Student: The target is a bacterial PemK-like protein, and its site spans several strands and nearby loops. The binder is an antibody Fv.

Target sequence: MEVRRGELVLCEFYFSDSKQRKLRPVIVFKDNLPFDDFVGVPVSSQLHRLHEDESLLEEADLGEGGLPKRSKIMVRKTFVISKQVVVKKYGSLTAVRFQQLHQDFCRYFDCC

Starting design: VH: QITLKESGPTLVKPTQTLTLTCTFSGFSLSTSFIGVSWIRQPPGKALEWLASINYNDKKVYNPSLKSRLTVTKDTSKNQVVLTMTNMDPVDTATYYCARDTFKGLDYWGQGTLVTVSS VL: DIQMTQSPSSLSTSVGDRVTITCRASQDIIINLAWYQQKPGKAPKLLIYDISKLNSGVASRFSGSGSGTDFTFTISSLQPEDVATYFCQQSYNNPWTFGQGTKLEIK

The two are predicted to dock like this:
């Protein structure tokens, strides 16, 4: 499934020690990687105490589509992921919210 | 307020081409992640999905009917058009258009009954 | 094609009763399962998407559950206005397919 920067997508993963799967929402951070890969930032609806790398994701943060449940973004868990594991698209962030995500990532990882 | 309405002929002869127009309001196909789907329901039978067209002009057709179906859109008129060739009496059904979002088919038109007979 | 098989095909029960309808997919459909309500002479209405998420404006007595190939639709306390035919639908693979429906009536 093709993906673009700022899109909120649902990805399927399998645990190595079982045949159980986990569905995890992911924001597409970078979409033009070789080998049908992209860089994703995971999203969780488990709203406990926010760590320093975590920020809220609200329905208003999506410019198009929708957010099924109020969530948090976890920038420290940013990773490379295959387009093959994408099973659904929910929407995309507003340009402003995506810009804020980029700033949050760079704050945590000391870009410059 | 989101509404959709199907319009077109209610009686079609066998072998003729059916053209149905879905006119909608309260949303636009210029908005990402939105599409329109066509679904039919023969009297007393299950729903059958026919075709979809989305905001970026991606078209998807039911493989069993693909050779007979064409879906197009006019974003400026808020319209989607379904064309179905070589109509047969078994194609007699109520035809619906519906808005297609990440939730699925969340708003439907009232439907139009199309009867195919001599 | 993914076949969606509903059970039962019809059901007659009393106001206030718990109603359970099942839907089986012929293969794993991940999360892409919706439930629709259709009253006679009317278009279908989306009740539930992503297996268990209620659509806006849908009463809380409706719920969905399940995973993989086996799914359940529940009305916790049947109301007179719930008389309708109920359909499951998968949107995982082309063609998108509907269950044959379950006709719900009140005794």
């Amino acid at each position: 499934m093709e993906v673009r920067r700022g899109e909120l997508v649902l990805c399927e993963f399998y645990f190595s020690d079982s045949k159980q799967r986990k569905l995890r929402p992911v924001i597409v951070f970078k979409d033009n990687l070789p080998f049908d890969d992209f860089v994703g930032v995971p999203v969780s609806s488990q709203l406990h105490r926010l760590h320093e790398d975590e920020s809220l994701l609200e329905e208003a943060d999506l410019g198009e589509g929708g957010l099924p449940k109020r969530s948090k973004i976890m920038v420290r868990k940013t990773f490379v992921i295959s387009k093959q594991v994408v099973v659904k698209k929910y929407g995309s962030l507003t340009a402003v919210r995506f810009q804020q995500l980029h700033q949050d990532f760079c704050r945590y990882f000391d870009c410059c | 307020q989101i509404t959709l309405k199907e319009s077109g002929p209610t009686l079609v002869k066998p072998t003729q081409t059916l053209t149905l127009t879905c006119t909608f309001s309260g949303f636009s196909l210029s908005t990402s992640f939105i599409g329109v789907s066509w679904i039919r329901q023969p009297p007393g039978k299950a729903l059958e999905w026919l075709a979809s067209i989305n905001y970026n002009d991606k078209k998807v057709y039911n493989p069993s009917l693909k050779s007979r179906l064409t879906v197009t859109k006019d974003t400026s008129k808020n319209q989607v058009v379904l064309t179905m060739t070589n109509m047969d009496p078994v194609d007699t059904a109520t035809y619906y258009c519906a808005r297609d979002t990440f939730k699925g088919l969340d708003y439907w038109g009232q439907g139009t009954l199309v009867t195919v007979s001599s | 094609d993914i076949q969606m098989t509903q059970s039962p095909s019809s059901l007659s029960t009393s106001v206030g009763d718990r109603v359970t309808i099942t839907c089986r997919a012929s293969q794993d459909i991940i999360i892409n399962l919706a439930w629709y309500q259709q009253k006679p002479g009317k278009a279908p209405k989306l009740l539930i998407y992503d297996i268990s998420k209620l659509n806006s404006g849908v009463a809380s007595r409706f719920s969905g559950s399940g995973s993989g190939t086996d799914f359940t639709f529940t009305i916790s306390s049947l109301q007179p206005e719930d008389v309708a035919t109920y359909f499951c639908q998968q949107s995982y693979n082309n063609p998108w397919t509907f269950g044959q429906g379950t006709k719900l009536e009140i005794k």

Tutor: The site includes a loop with E64, G65 and G66, a strand from V87 to S92, and hydrophobic L10 and L23. Binder residues always carry "heavy" or "light", and the rest are the target's. Numbering runs sequentially along each chain. Every structure and binding effect here is a computational prediction, not a measurement.

Student: Heavy F33, in CDR-H1, rests against target E7, E64, G65, K89, G91 and S92. Could heavy F33L boost binding?

Tutor: No, it is predicted to reduce binding. No reliable pose emerges, but leucine may cover that broad patch less well than a flat ring.

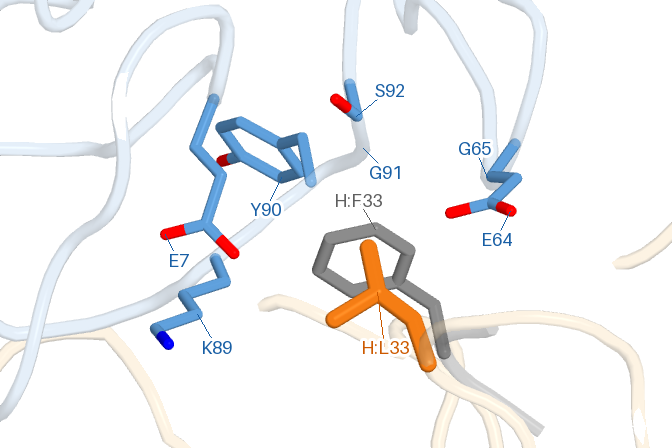
Heavy F33L near target E7, E64, K89 and G91, with the old side chain gray, the new one orange and target residues blue. Dashes in these pictures mark polar contacts in a single prediction; the text counts only contacts that most of the models share.

Student: Heavy T31 has no steady contact, while heavy F33 covers that patch. Where does heavy T31S with heavy F33E stand relative to the start?

Tutor: Behind it in predicted binding. The pose is uncertain, and this design cannot separate the two substitutions.

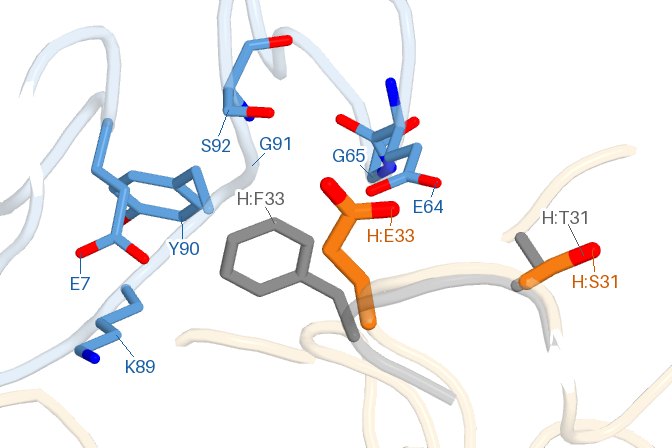
Heavy T31S and heavy F33E, overlaid on the earlier pose, near target E7, E64 and K89.

Student: Light Y92, in CDR-L3, makes no consistent contact. Does light Y92R leave binding intact?

Tutor: Yes, and predicted binding improves greatly. The arginine hydrogen-bonds to the backbone of target V87, probably because its long, flexible side chain brings a donor within reach. This becomes the working design.

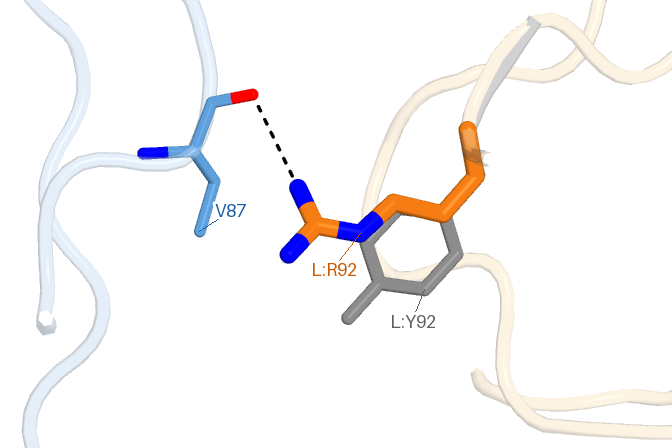
Light Y92R beside target V87.

Student: Heavy F33 still lies across its patch. With heavy F33E alone, is binding tighter or looser than in the working design?

Tutor: Far looser, by prediction, with no dependable pose. Plausibly, losing the ring is compounded by placing a negative charge near target E7 and E64.

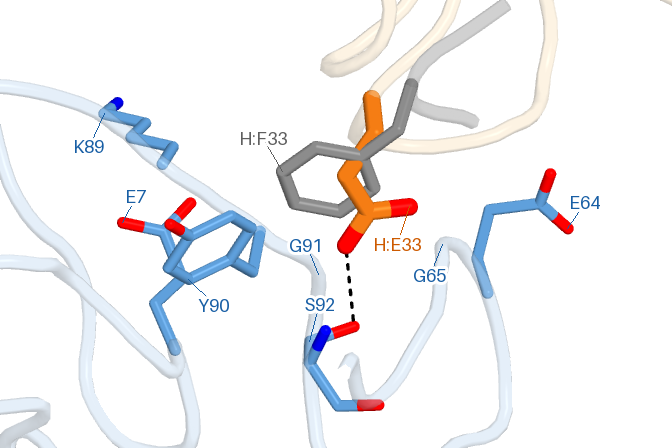
Heavy F33E near target E7, E64, K89 and G91.

Student: Heavy S32, in CDR-H1, touches and hydrogen-bonds to target E64. How does heavy S32R alter the interaction?

Tutor: The modelled interaction is enhanced. Arginine forms salt bridges with E7 and E64, plus a backbone hydrogen bond to E64. Pairing with both acids apparently outweighs the positive charge of nearby target R4. The substitution is carried forward.

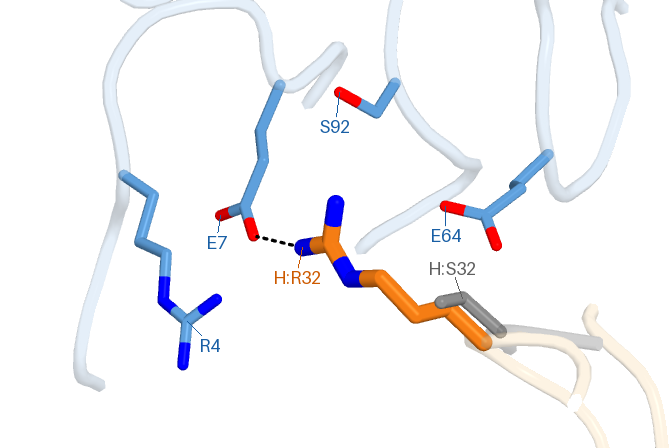
Heavy S32R among target R4, E7 and E64.

Student: Light I30, in CDR-L1, contacts target R21, L23 and V87, and heavy F33 spans loop and strand. Is heavy F33Q with light I30L a gain-of-binding design?

Tutor: No, a large loss is predicted, and the pose is unresolved. The missing ring is a reasonable suspect, though light I30L may contribute.

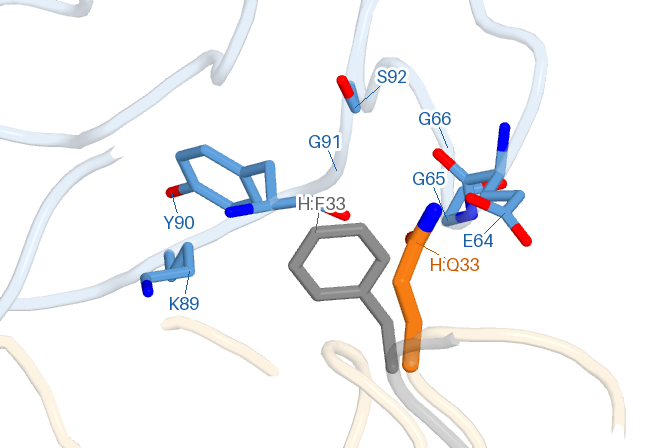
Heavy F33Q, overlaid on the earlier pose, near target E64, G65, K89 and G91.

Student: Heavy R32 pairs with target E7 and E64. Heavy F102, in CDR-H3, lies against G65, G66, P68 and Y90, with a backbone hydrogen bond to K88. Could heavy R32F with heavy F102Y boost binding?

Tutor: No, computed binding falls sharply. Heavy F32 touches E64 but cannot form salt bridges. Heavy Y102 keeps the old contacts except P68, and heavy F33 loses G65. The lost charge pairing probably matters, but neither substitution is isolated.

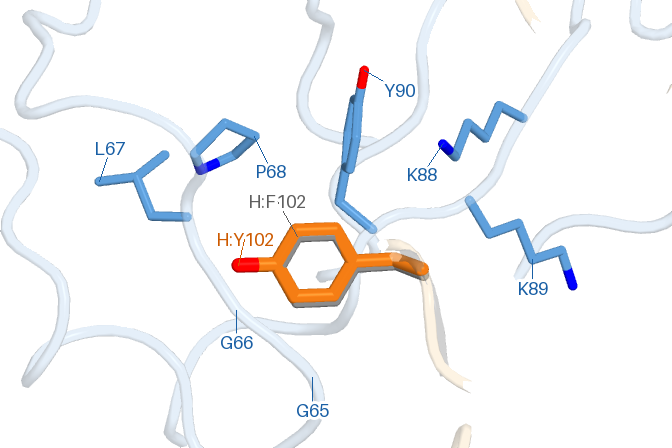
Heavy F102Y near target G65, G66, P68 and Y90.

Student: Light N32, in CDR-L1, only grazes target V87 and K88. Where does light N32Y stand against the working design?

Tutor: Behind it, the predictions say. Tyrosine hydrogen-bonds to the V87 backbone, while light R92 loses its own bond there. The two seem to compete, with arginine the more useful partner.

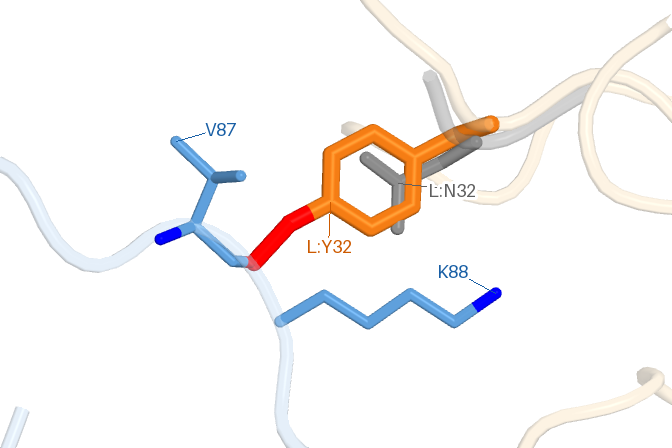
Light N32Y beside target V87 and K88.

Student: Heavy R32 bridges target E7 and E64. Does heavy R32T leave binding intact?

Tutor: No, it is expected to impair binding. Threonine touches and hydrogen-bonds to E64, much as serine does, but both salt bridges go. That suggests a small polar group cannot replace the charge.

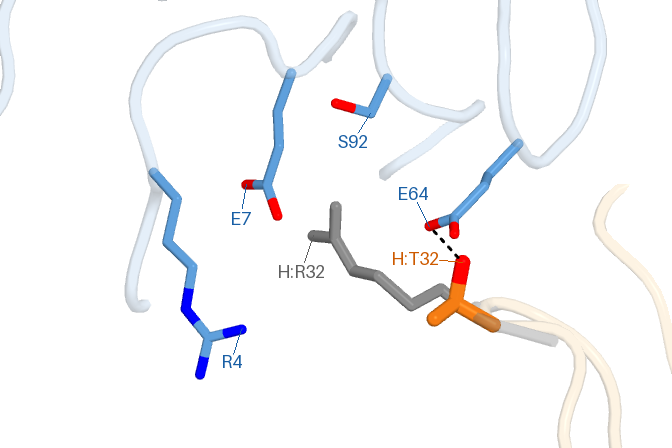
Heavy R32T among target R4, E7 and E64.

Student: Heavy T31, in CDR-H1, just brushes target E64. Does heavy T31Y bind more tightly or more loosely?

Tutor: Neither; it is predicted to bind about as well. Tyrosine also only brushes E64, so its bulk seems to go unused. Elsewhere, light K53 gains contact with P68. The working design stays as it is.

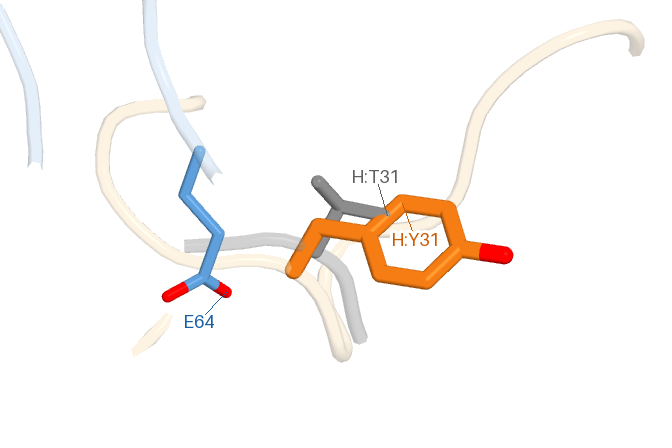
Heavy T31Y beside target E64.

Student: Heavy F102 sits against the target's glycine loop and Y90, and light I31, in CDR-L1, against L10 and L23. How does heavy F102W with light I31S alter the interaction?

Tutor: The computed interaction is greatly diminished, with no trustworthy pose. Tryptophan may be too bulky, serine may be too small and polar for the leucines, or both.

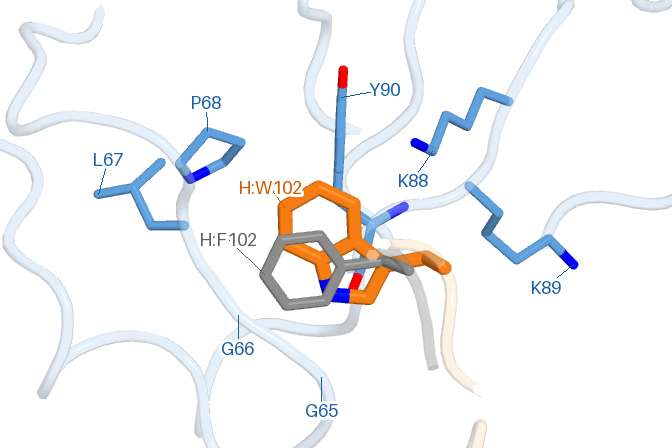
Heavy F102W, overlaid on the earlier pose, near target G65, G66, P68 and Y90.

Student: Heavy F102M alone replaces that same ring beside target Y90. Should it count as a gain of binding?

Tutor: No, it loses much of its predicted binding. The pose is uncertain, but methionine is hydrophobic too, so the ring's flat, rigid shape probably matters.

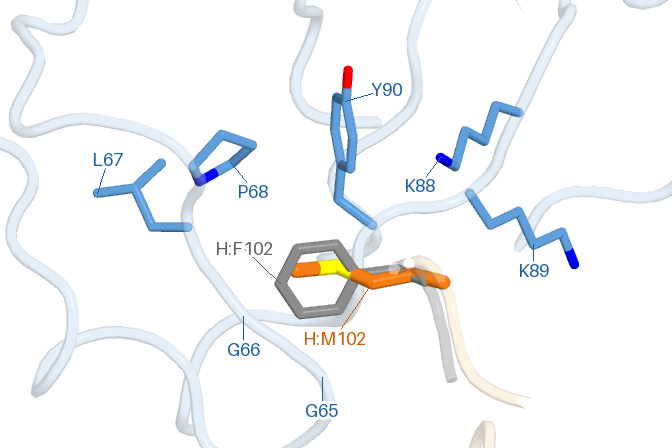
Heavy F102M near target G65, G66, P68 and Y90.

Student: Light D50, in CDR-L2, forms a salt bridge with target K88 and a hydrogen bond with Y90. Could light D50Q strengthen binding?

Tutor: No, it is predicted to weaken binding severely, and no clear pose results. Glutamine can hydrogen-bond but is neutral, which points to the lost pairing with K88.

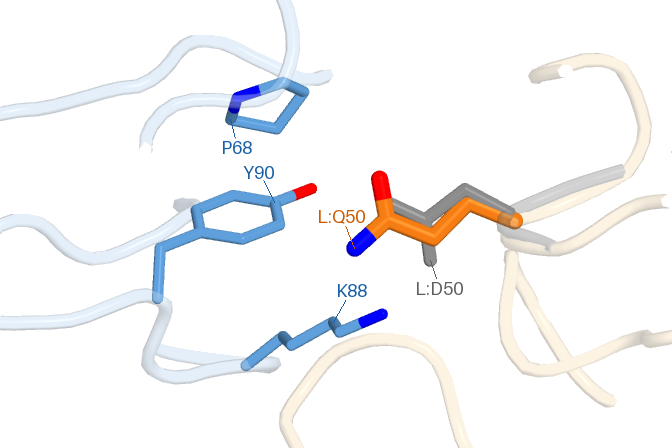
Light D50Q, overlaid on the earlier pose, near target P68, K88 and Y90.

Student: Heavy F33 contacts target E7, E64, G65, K89, G91 and S92. Where does heavy F33L stand now that the working design carries both new arginines?

Tutor: Behind again in modelled binding. This time there is a pose, in which leucine keeps only K89 and G91. That supports the idea that the ring's breadth is needed.

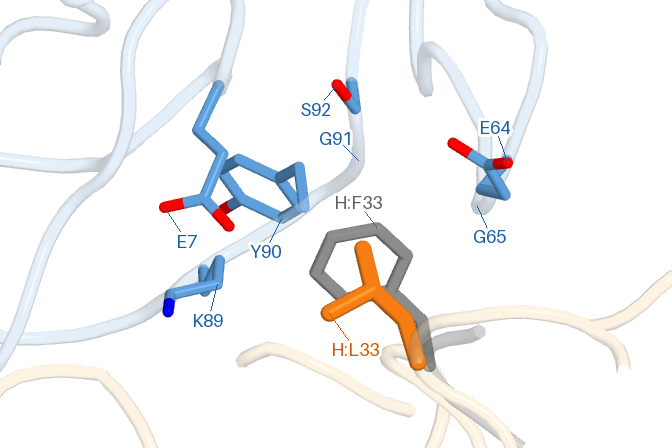
Heavy F33L near target E7, E64, K89 and G91.

Student: Heavy R32 pairs with target E7 and E64, and light I31 meets L10 and L23. Does heavy R32K with light I31V leave binding intact?

Tutor: No, predicted binding is badly impaired. Lysine keeps the E7 salt bridge but only touches E64, valine still meets both leucines, and light K53 gains contact with P68. Lysine may be unable to span both acids as arginine does, though the smaller valine could share the blame.

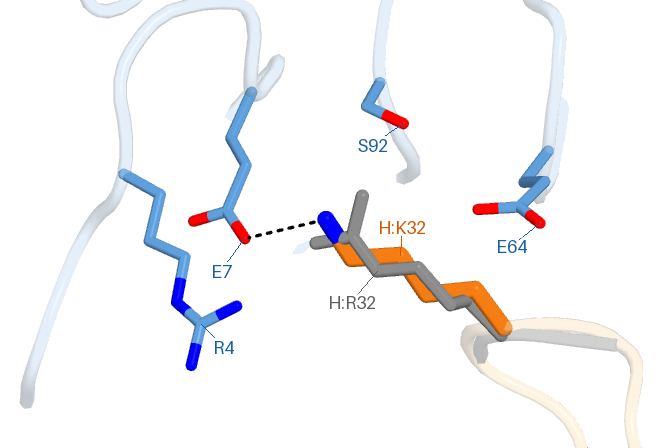
Heavy R32K among target R4, E7 and E64.

Student: Heavy N56, in CDR-H2, has no stable contact, and light K53, in CDR-L2, hardly reaches target P68. Does heavy N56E with light K53Y bind more tightly or more loosely?

Tutor: More tightly, by prediction. The glutamate forms a salt bridge with target R4, and the tyrosine lies against P68 and K69. Either could explain the gain, and both join the working design.

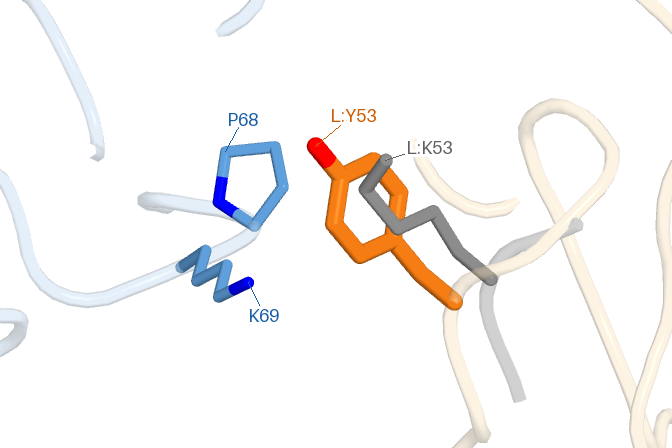
Light K53Y beside target P68 and K69.

Student: Heavy F33 now covers target E7, E64, K89, G91 and S92. How does heavy F33T alter the interaction?

Tutor: The modelled interaction is diminished. Threonine only skims E64, G65 and G91, and is presumably too short to fill the space. Heavy T31 settles against E64 without making up the loss.

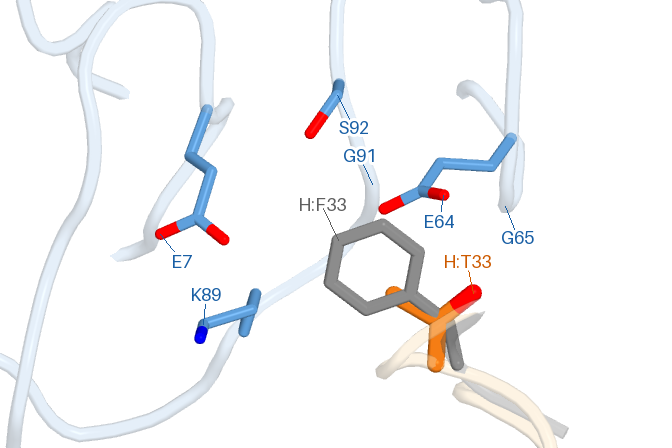
Heavy F33T near target E7, E64, G65 and G91.

Student: Light Y53 rests on target P68 and K69. Is light Y53A a gain-of-binding design?

Tutor: No, the predicted effect is about neutral, although alanine makes no steady contact and light D50 loses its packing against K88. The ring seems dispensable, which suggests heavy N56E supplies most of that pair's gain. The working design keeps the tyrosine.

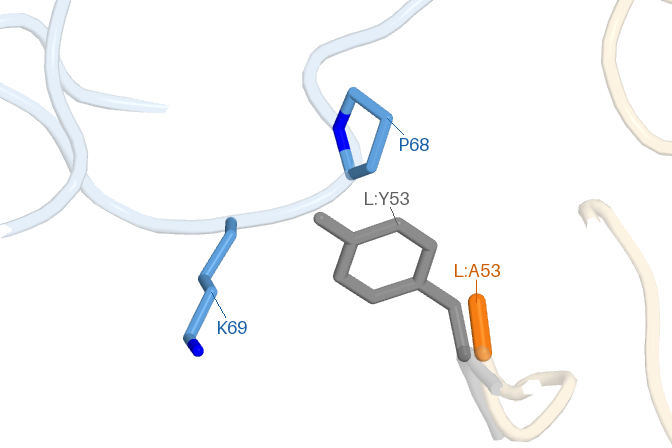
Light Y53A beside target P68 and K69.

Student: Which design ranks highest overall?

Tutor: The one carrying heavy S32R, heavy N56E, light K53Y and light Y92R. It is predicted to bind far better than the start, with a confidently modelled interface.

Its sequence: VH: QITLKESGPTLVKPTQTLTLTCTFSGFSLSTRFIGVSWIRQPPGKALEWLASINYEDKKVYNPSLKSRLTVTKDTSKNQVVLTMTNMDPVDTATYYCARDTFKGLDYWGQGTLVTVSS VL: DIQMTQSPSSLSTSVGDRVTITCRASQDIIINLAWYQQKPGKAPKLLIYDISYLNSGVASRFSGSGSGTDFTFTISSLQPEDVATYFCQQSRNNPWTFGQGTKLEIK

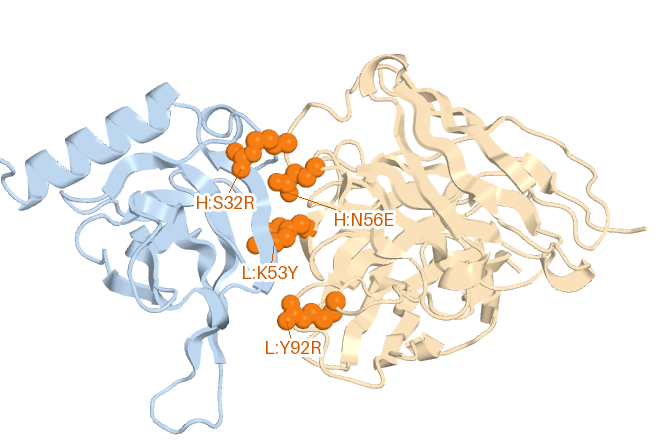
The final complex, with the target pale blue, the binder pale orange and side chains that differ from the start as orange spheres.

Student: What does this target want from a binder?

Tutor: The predictions favor phenylalanine at heavy 33 and heavy 102, lying against the target's glycine loop and the strand around Y90. Around them they favor matched charges: arginine at heavy 32 for E7 and E64, aspartate at light 50 for K88, and probably glutamate at heavy 56 for R4. Arginine at light 92 suits the V87 backbone.

Light I30 and light I31 cover the hydrophobic patch around L23, though neither is varied alone, and light D28 pairs with R21 but is untested. Heavy 31 and light 53 appear tolerant.

The predictions argue against smaller or acidic residues at heavy 33, methionine at heavy 102, removing the charge at heavy 32 or light 50, and a tyrosine at light 32 that competes for V87. Even lysine at heavy 32 and other aromatics at heavy 102 deserve caution, though that evidence comes only from paired substitutions.